Side-chain swaps in a minibinder against replication initiator protein A

The target, replication initiator protein A from Salinicoccus kekensis (possibly one domain of it): MEVIILTKEYKNISNEFYLMPKLFFIDEDYKDLDSDSILLYTILLDKTMNLSETAGWVDDEGSLYVIAPVKDLQIILNCSTYKIAKIKKELVAYDLISVVRGGISEYDKIYVKQIN

The starting binder, 91 residues long: SKRKLKDRFFVVRRKPSSKGGKGGGKNKDPKELAAEAFEEMEEEAKSENFSPDTLEAMAEIRKAFKKNKKPKNLKDAFSFIFQFYKVFFSN

The two are predicted to dock like this:
């Protein structure tokens, strides 16, 4: 799957709405996807659409990424760091995100993959 | 425009309606987020003539939302919304 590409349609809608893929609820391939993973994907998509450009989170190839410190995710998901790591691994296994390790003193970059 | 994304995504409004005039800049609290999602999905289910069993199951989730669980954060709100969507797509 490709990394997300922001269109005018996405930008206009995402300013007011969270966007949660219907596919997670109708496609057999996603039947075992944990609800916390669906929520994290939805939050990361929202950040990609509403924050990444203004924060300067664009790589050298023009792809948007998200910086989401584990501390912030713990608050949103109300769970432990261990659970956050498990959720991220699940999303990577489903090819819904990819994570590029940051260098020394740098956060990881999270790329949200476009579905459908 | 909006129809194409709505065909692929559930849209959950995260900011107060501009018709209200004063809520700009703040996100809805979790109770409002879930309540509006329920209302939208119930209206759609009625307009699509969903079965009485499905409509009843949706009503039970709404009752549980009002009676026993107040979402305190975004996760709680989406937990109720996910239950609702699962029933909706079981029709």
């Amino acid at each position: 799957m490709e990394v997300i590409i922001l269109t005018k349609e996405y930008k206009n809608i995402s300013n007011e709405f969270y966007l949660m893929p219907k596919l997670f609820f109708i496609d057999e391939d996603y039947k075992d996807l944990d609800s916390d993973s669906i929520l994290l994907y939805t939050i990361l998509l929202d950040k990609t659409m509403n924050l990444s450009e203004t924060a300067g989170w664009v790589d050298d190839e023009g792809s948007l990424y998200v910086i989401a410190p584990v501390k912030d995710l713990q608050i949103i998901l109300n769970c432990s760091t261990y659970k956050i790591a498990k959720i991220k691994k699940e999303l990577v296994a489903y090819d819904l995100i990819s994570v590029v390790r940051g260098g020394i003193s740098e956060y990881d970059k999270i790329y949200v993959k476009q579905i459908n | 425009s909006k129809r194409k994304l709505k065909d692929r995504f559930f849209v959950v409004r995260r900011k107060p309606s501009s018709k209200g005039g004063k809520g700009g800049g703040k996100n809805k609290d979790p109770k409002e987020l879930a309540a509006e999602a329920f209302e939208e999905m119930e209206e759609e289910a009625k307009s699509e003539n969903f079965s009485p069993d499905t409509l009843e199951a949706m009503a039970e989730i709404r009752k549980a939302f009002k009676k026993n669980k107040k979402p305190k954060n975004l996760k709680d709100a989406f937990s109720f919304i996910f239950q609702f969507y699962k029933v909706f797509f079981s029709n």

The site centres on the target strand F17 to P21, which pairs with a binder strand. Beside it, the target's helices present F25, I38, L39 and D36 to the binder's fourth helix. Every structure and every effect on binding here is computed, not measured. Each variant is built on the incumbent, the best design so far, and judged against it. Swaps always refer to binder residues.

Variant 1 makes R8N, F10Y and Y85I. Binder R8 hydrogen-bonds to target Y10, K22 and I115, while the two rings share target M20 and F25. Is this variant predicted to be the better binder?

Result: No, predicted worse. N8 keeps only the backbone bond to target K22, the new tyrosine leaves target F25, and I85 leaves target M20. Any of these losses could contribute.

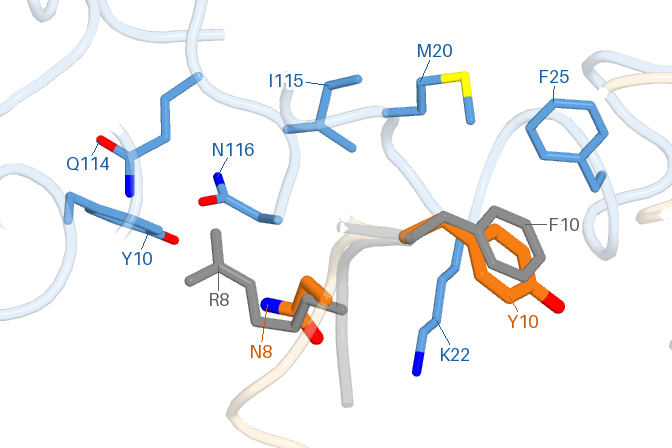
F10Y and R8N near target Y10, M20, K22 and F25, with old side chains gray, new ones orange and target residues blue. These views use one predicted model apiece and draw its polar contacts as dashes; the text counts only contacts that most of the models share.

Variant 2 makes L33I and F78I. Both old residues touch target Y18, and the phenylalanine also meets target L39. True or false: it would outperform the incumbent.

Result: False, it is expected to underperform. Neither isoleucine holds a steady contact, and the binder shifts. Side chains that branch so near the backbone may lack the reach for this patch.

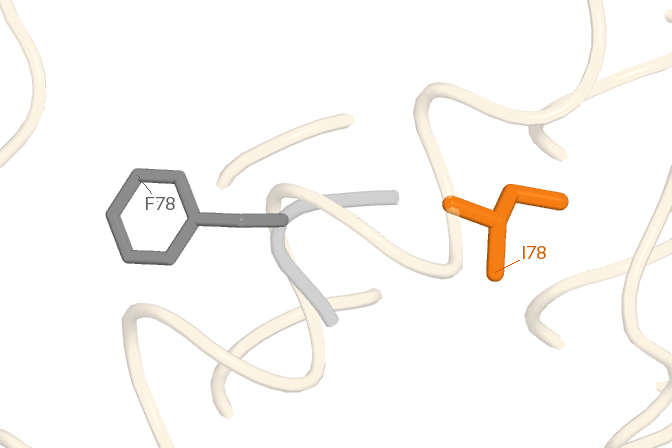
F78I, with the old binder laid onto the new pose and no target residue close enough to draw.

Variant 3 makes K2N, V11G and L33A. The old residues rest, respectively, against target I13 and F17, F17 and L19, and Y18. Are these swaps likely to strengthen binding?

Result: No, they are predicted to weaken it. N2 and A33 lose touch, and G11 only grazes the target. Less nonpolar surface is probably buried, and glycine may also loosen the strand.

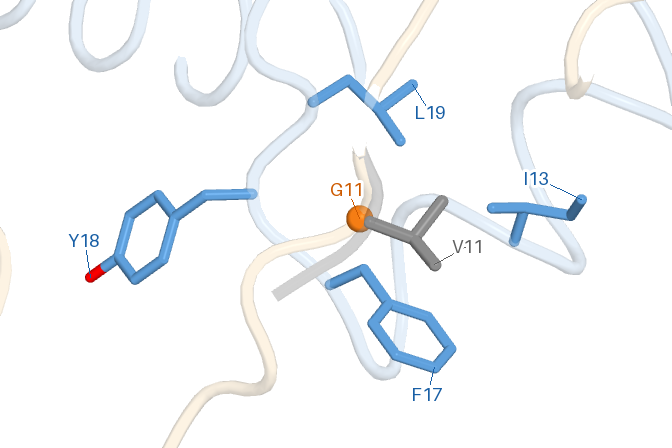
V11G near target I13, F17, Y18 and L19.

Variant 4 makes R8F and F82H. Binder R8 supplies hydrogen bonds, and F82 lies among target M20, F25, S35, I38 and L39. Is it predicted to bind better?

Result: No, predicted worse. The pose moves: F8 occupies the surface binder F9 held, and F9 slides toward target K22. H82 retains only target F25 and S35. The slipped strand or a polar ring in a greasy pocket could be responsible.

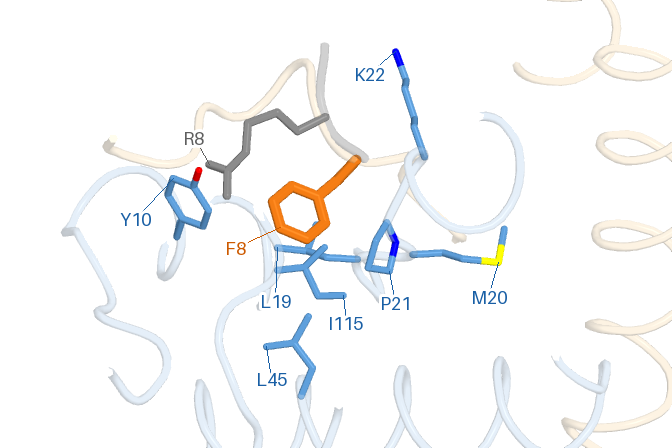
R8F near target Y10, L19, M20, P21 and K22.

Variant 5 makes F10V and Y85S. Both rings lean on target M20 and F25, and F10 also reaches target K22. True or false: it would beat the incumbent.

Result: True, by a large predicted margin, and it becomes the incumbent. V10 keeps its backbone bond and contact with target M20, and S85 still touches target F25. Binder F78 gains target M20 and T42, and binder F9 gains target L45. Removing bulk may let the binder seat more closely, though neither swap is tested alone.

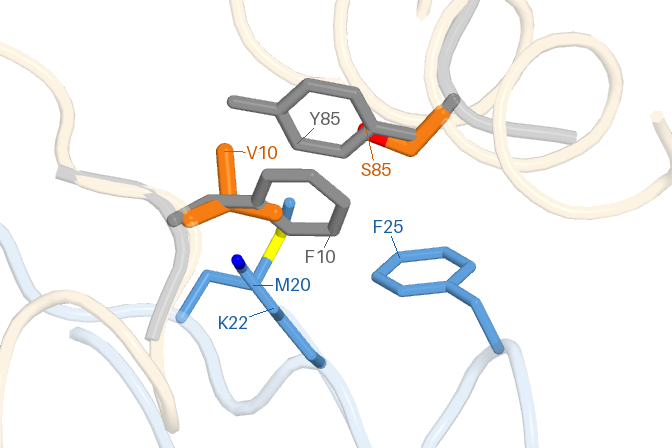
F10V and Y85S near target M20, K22 and F25.

Variant 6 makes R14H, F80Y and S85Y. Binder R14 lies along target E16 to Y18 and forms a salt bridge with target D46. F80 has no lasting contact, and S85 touches target F25. Is stronger binding likely?

Result: No, it is predicted to be much weaker. H14 hydrogen-bonds to target D46, Y80 stays off the interface, and Y85 meets target F25. The contacts change little, but restored bulk at 85 is a suspect.

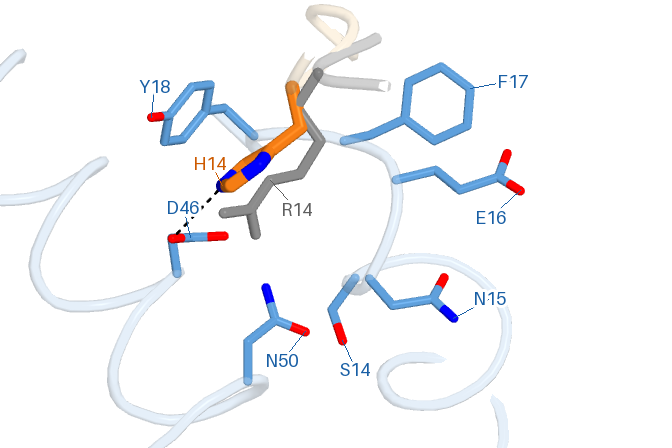
R14H near target E16, F17, Y18 and D46.

Variant 7 makes V11A, L33Y and F82D. Binder V11 covers target F17 and L19, L33 touches target Y18, and F82 sits against target M20, S35, I38 and L39. Is this the better predicted binder?

Result: No, predicted far worse. The complex is too uncertain for contacts to be read. Burying an aspartate among nonpolar residues is a plausible cause, though the other swaps may contribute.

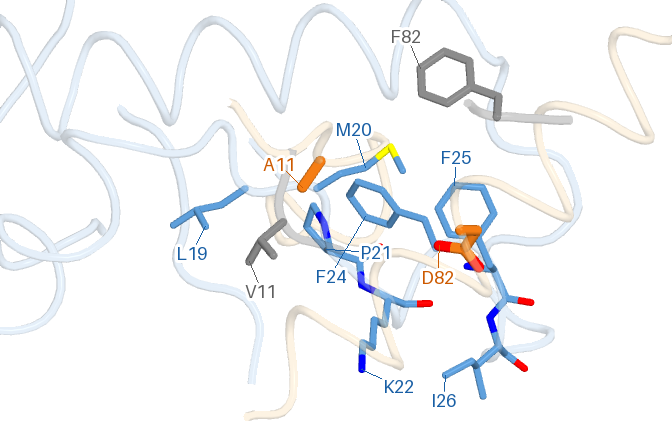
F82D and V11A, with the variant laid onto the earlier design's pose, near target L19, M20 and F25.

Variant 8 makes D7E and F89N. Binder D7 has a backbone hydrogen bond with target K22, and F89 covers target K22, F25 and I26. True or false: it would outperform the incumbent.

Result: False, the model has it underperforming. E7 merely brushes target K22, and N89 keeps that lysine alone. A small amide probably cannot cover the nonpolar patch as the ring does.

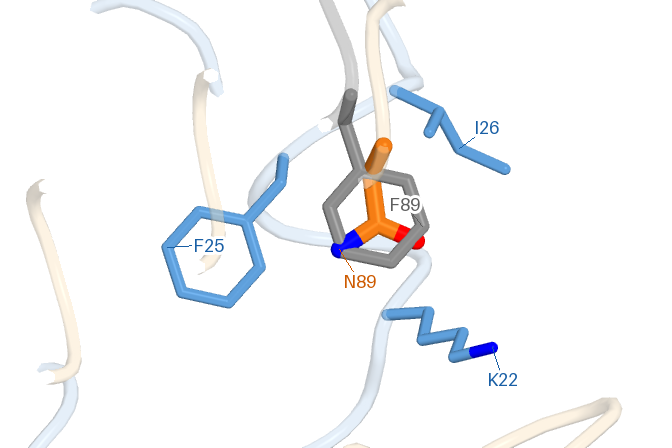
F89N near target K22, F25 and I26.

Variant 9 makes R14Y and K75N. Binder R14 forms a salt bridge with target D46, and K75 forms one with target D36 while lying across target L39 and L77. Is this likely to strengthen binding?

Result: No, it is predicted to be neutral, so the incumbent stays. Y14 and N75 hydrogen-bond to the same aspartates and keep the surrounding contacts. Uncharged polar partners seem adequate here.

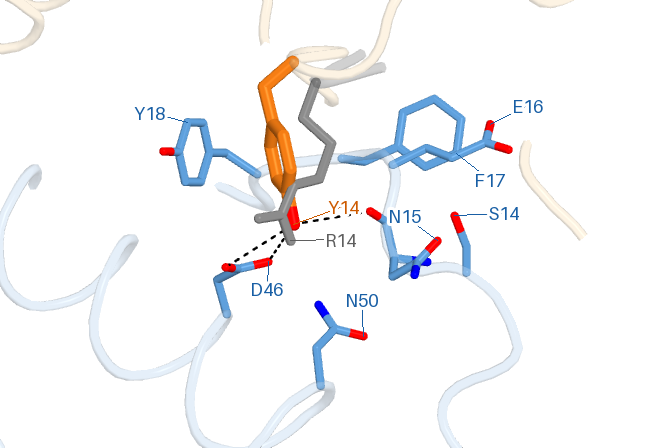
R14Y near target N15, E16, Y18 and D46.

Variant 10 makes R8N, R14H and S85Y. In the incumbent, these positions hold the backbone of target K22, the salt bridge to target D46 and a contact with target F25. Is it predicted to bind better?

Result: No, predicted far worse. N8 keeps the backbone bond, H14 misses target D46, and Y85 touches target F25. Binder L33 also loses target Y18. The tyrosine may again be crowding the interface, but it shares both losses with H14.

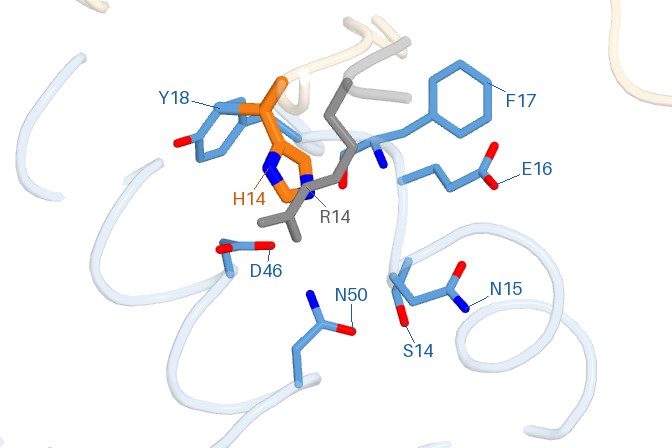
R14H beside target E16, F17, Y18 and D46.

Variant 11 makes F78L and S85A. Binder F78 spans target Y18, M20, L39 and T42, and S85 sits by target F25. True or false: it would do better than the incumbent.

Result: False, it is expected to fall far short. L78 reaches only target M20, while A85 keeps the serine's contact. Together with F78I, this suggests the hollow needs a broad ring, though neither swap comes alone.

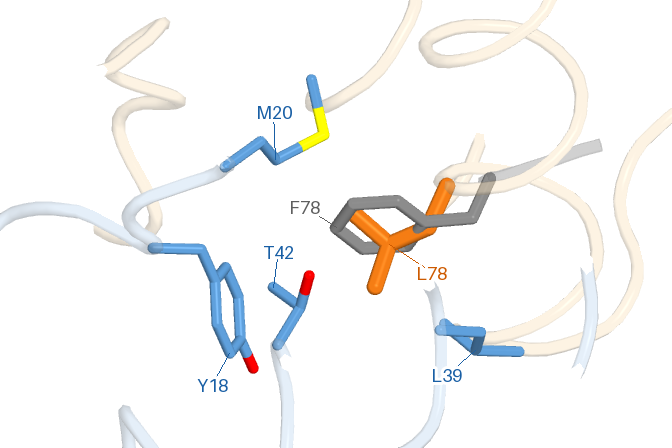
F78L near target Y18, M20, L39 and T42.

Variant 12 makes R8L, R13P and R14H. Binder R8 bonds to the backbone of target K22, while R13 and R14 form salt bridges with target E16 and D46. Is tighter binding likely?

Result: No, the prediction is weaker binding. L8 keeps the backbone bond and H14 hydrogen-bonds to target D46, but P13 retains only target F17. Proline cannot replace the salt bridge and may strain the strand.

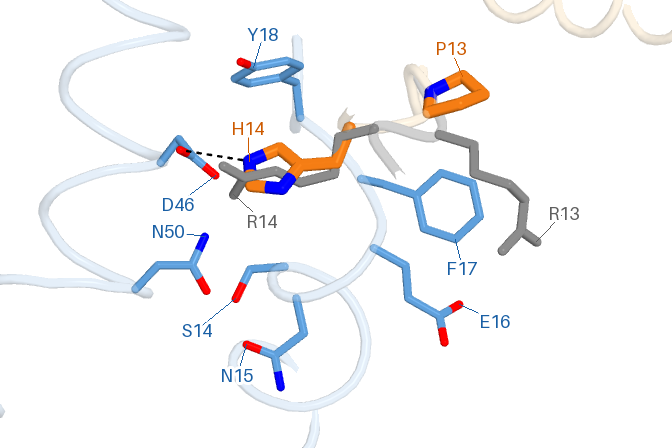
R14H and R13P near target E16, F17, Y18 and D46.

Variant 13 makes V12F and K75F. Binder V12 pairs with and touches target Y18. K75 bonds to target D36 and the backbone of target L77. Is this variant the better predicted binder?

Result: No, predicted far worse. F12 keeps the pairing, but F75 lies against target D36 without either polar bond. Binder L33 also loses target Y18. An unpartnered aspartate or crowding at 12 could explain the drop.

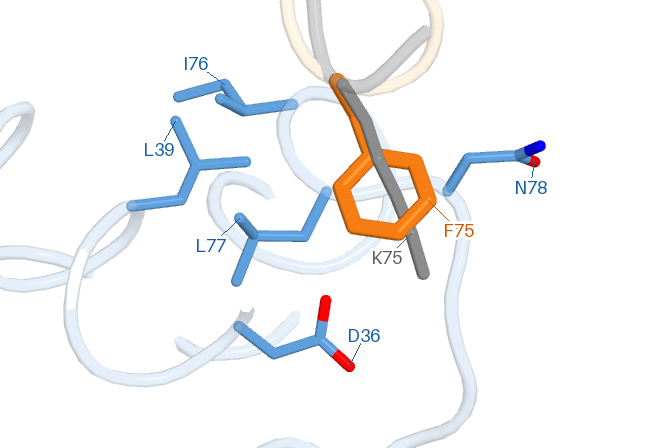
K75F near target D36, L39 and L77.

Variant 14 makes R14H, K75R and K86R. Binder R14 and K75 form salt bridges with target D46 and D36, and K86 rests on target F25. True or false: it would outperform the incumbent.

Result: True, it is predicted to, and all three swaps carry forward. H14 gives up target D46. R75 keeps its salt bridge and bonds to the backbone of target N78, despite the like charge of target K83 nearby. R86 adds bonds to the backbone of target F24, K31 and L33. The arginines' reach and hydrogen-bond donors may explain the gain. H14 is at least tolerable in this combination.

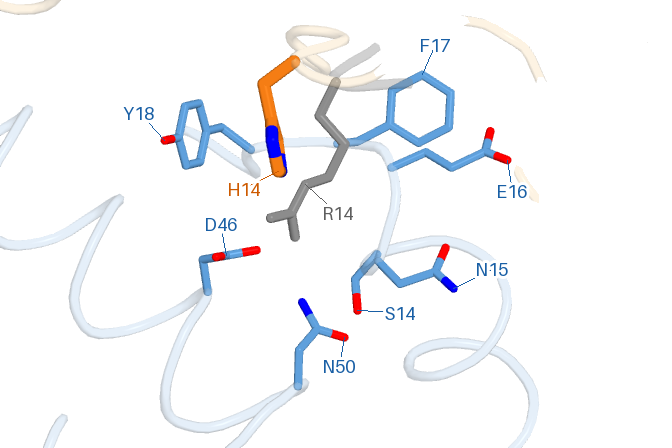
R14H with target E16, F17, Y18 and D46.

Variant 15 makes V12I and F82I. Binder V12 pairs with target Y18 through the backbone, and F82 touches target F25, S35 and I38. Is this likely to strengthen binding?

Result: Yes, the model favors it, and it is the new incumbent. I12 adds contact with target M20, I82 keeps the ring's partners, and binder F78 regains target Y18 and T42. Slightly more bulk at 12 and less at 82 may fit better together.

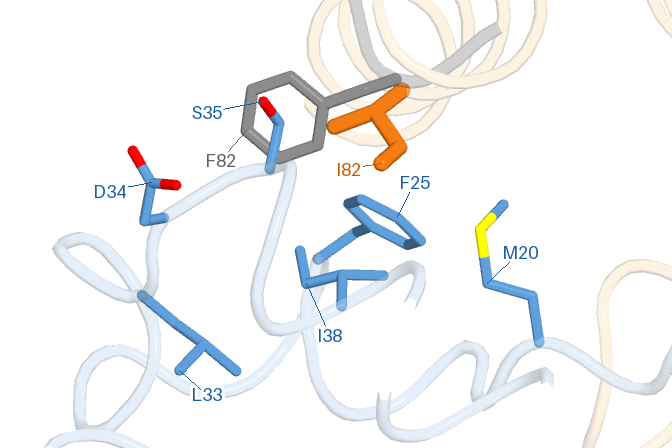
F82I near target M20, F25, S35 and I38.

Variant 16 makes I12F and R75V. Binder I12 pairs with target Y18 and touches target M20. R75 bonds to target D36 and N78. Is it predicted to be the better binder?

Result: No, predicted far worse. V75 keeps only target L39 and L77. F12 contacts target Y18 and M20, while binder F78 loses M20. As in variant 13, a ring at 12 accompanies a nonpolar residue at 75, so their effects cannot be separated.

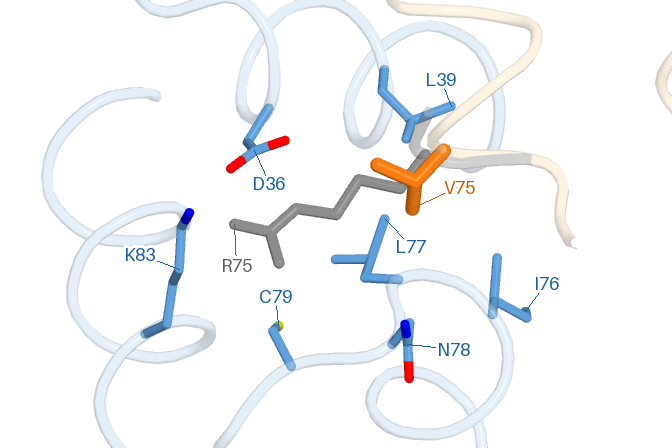
R75V near target D36, L39, L77 and N78.

Variant 17 makes M41I and K72T, in the binder's second helix and a loop. Neither old residue steadily touches the target. True or false: it would beat the incumbent.

Result: False, it is expected to underperform. The new residues also stay clear of the target, and the small changes elsewhere do not explain the result. An effect on the binder's own fold is possible.

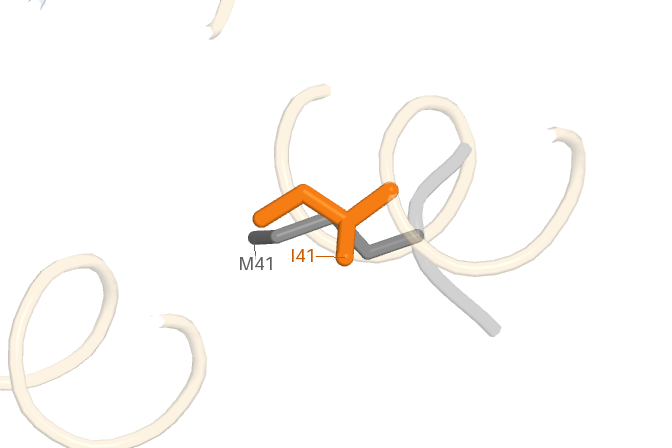
M41I, with no target residue close enough to draw.

Variant 18 makes D7E, R8L and S85Y. Binder D7 skims target K22, R8 hydrogen-bonds to target Y10 and K22, and S85 touches target F25. Are these swaps likely to strengthen binding?

Result: No, a large weakening is predicted. E7 changes little, L8 loses the bond to target Y10, and Y85 still meets target F25. Binder V10 loses its packing against target M20. Every return to tyrosine at 85 accompanies a large loss, which suggests crowding.

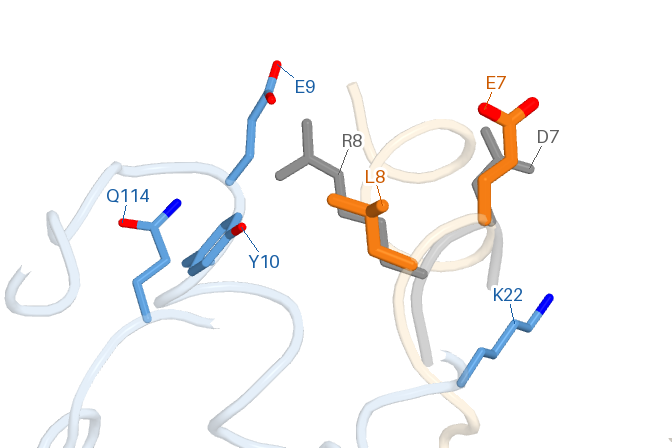
R8L and D7E near target E9, Y10 and K22.

Variant 19 makes P16Y and S18P in a binder loop. P16 grazes target E16, and S18 has a backbone hydrogen bond with it. Is this variant predicted to bind better?

Result: No, predicted comparable, and the incumbent stays. Y16 makes no lasting contact, and P18 only brushes target E16. This edge of the interface apparently contributes little.

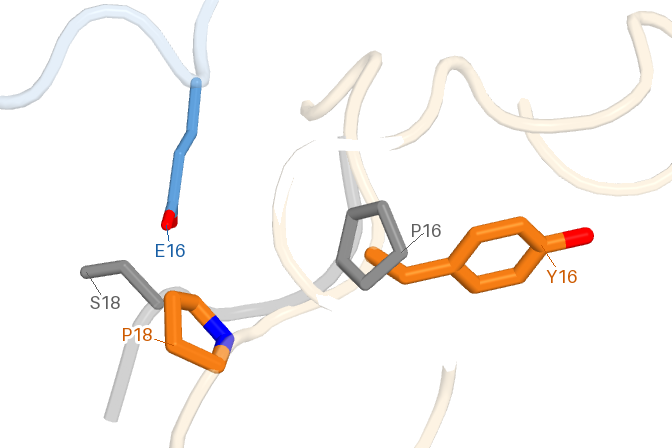
S18P and P16Y near target E16.

The best design is variant 15, carrying F10V, V12I, R14H, K75R, F82I, Y85S and K86R. It has a confidently modelled interface and is predicted to bind far better than the start.

Its sequence: SKRKLKDRFVVIRHKPSSKGGKGGGKNKDPKELAAEAFEEMEEEAKSENFSPDTLEAMAEIRKAFKKNKKPKNLRDAFSFIIQFSRVFFSN

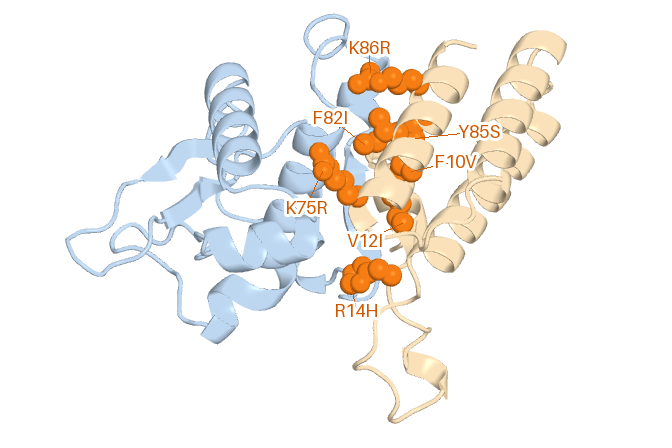
The final complex, with the target pale blue, the binder pale orange and the side chains that differ from the start as orange spheres.

What does this target want? Because the swaps come in groups, preferences at single positions are inferences. The predictions favor a binder strand, roughly positions 8 to 14, paired backbone to backbone with target E16 to K22. Its middle should be nonpolar: phenylalanine at 9 and compact, branched side chains at 10, 11 and 12, covering target F17, L19 and M20. Arginine suits 8 and 13, while 14 accepts arginine, histidine or tyrosine in the right company.

On the binder's helices, the predictions favor leucine at 33 against target Y18, phenylalanine at 78 across target Y18, M20, L39 and T42, and isoleucine at 82 beside target I38. Around target F25 they favor a small serine at 85, arginine at 86 reaching the target backbone, and phenylalanine at 89. Position 75 does best with a hydrogen-bond donor for target D36, such as arginine.

The predictions disfavor rings at 10, 12 and 85, polar or charged residues at 82, nonpolar ones at 75, proline at 13, and smaller side chains at 11, 78 and 89.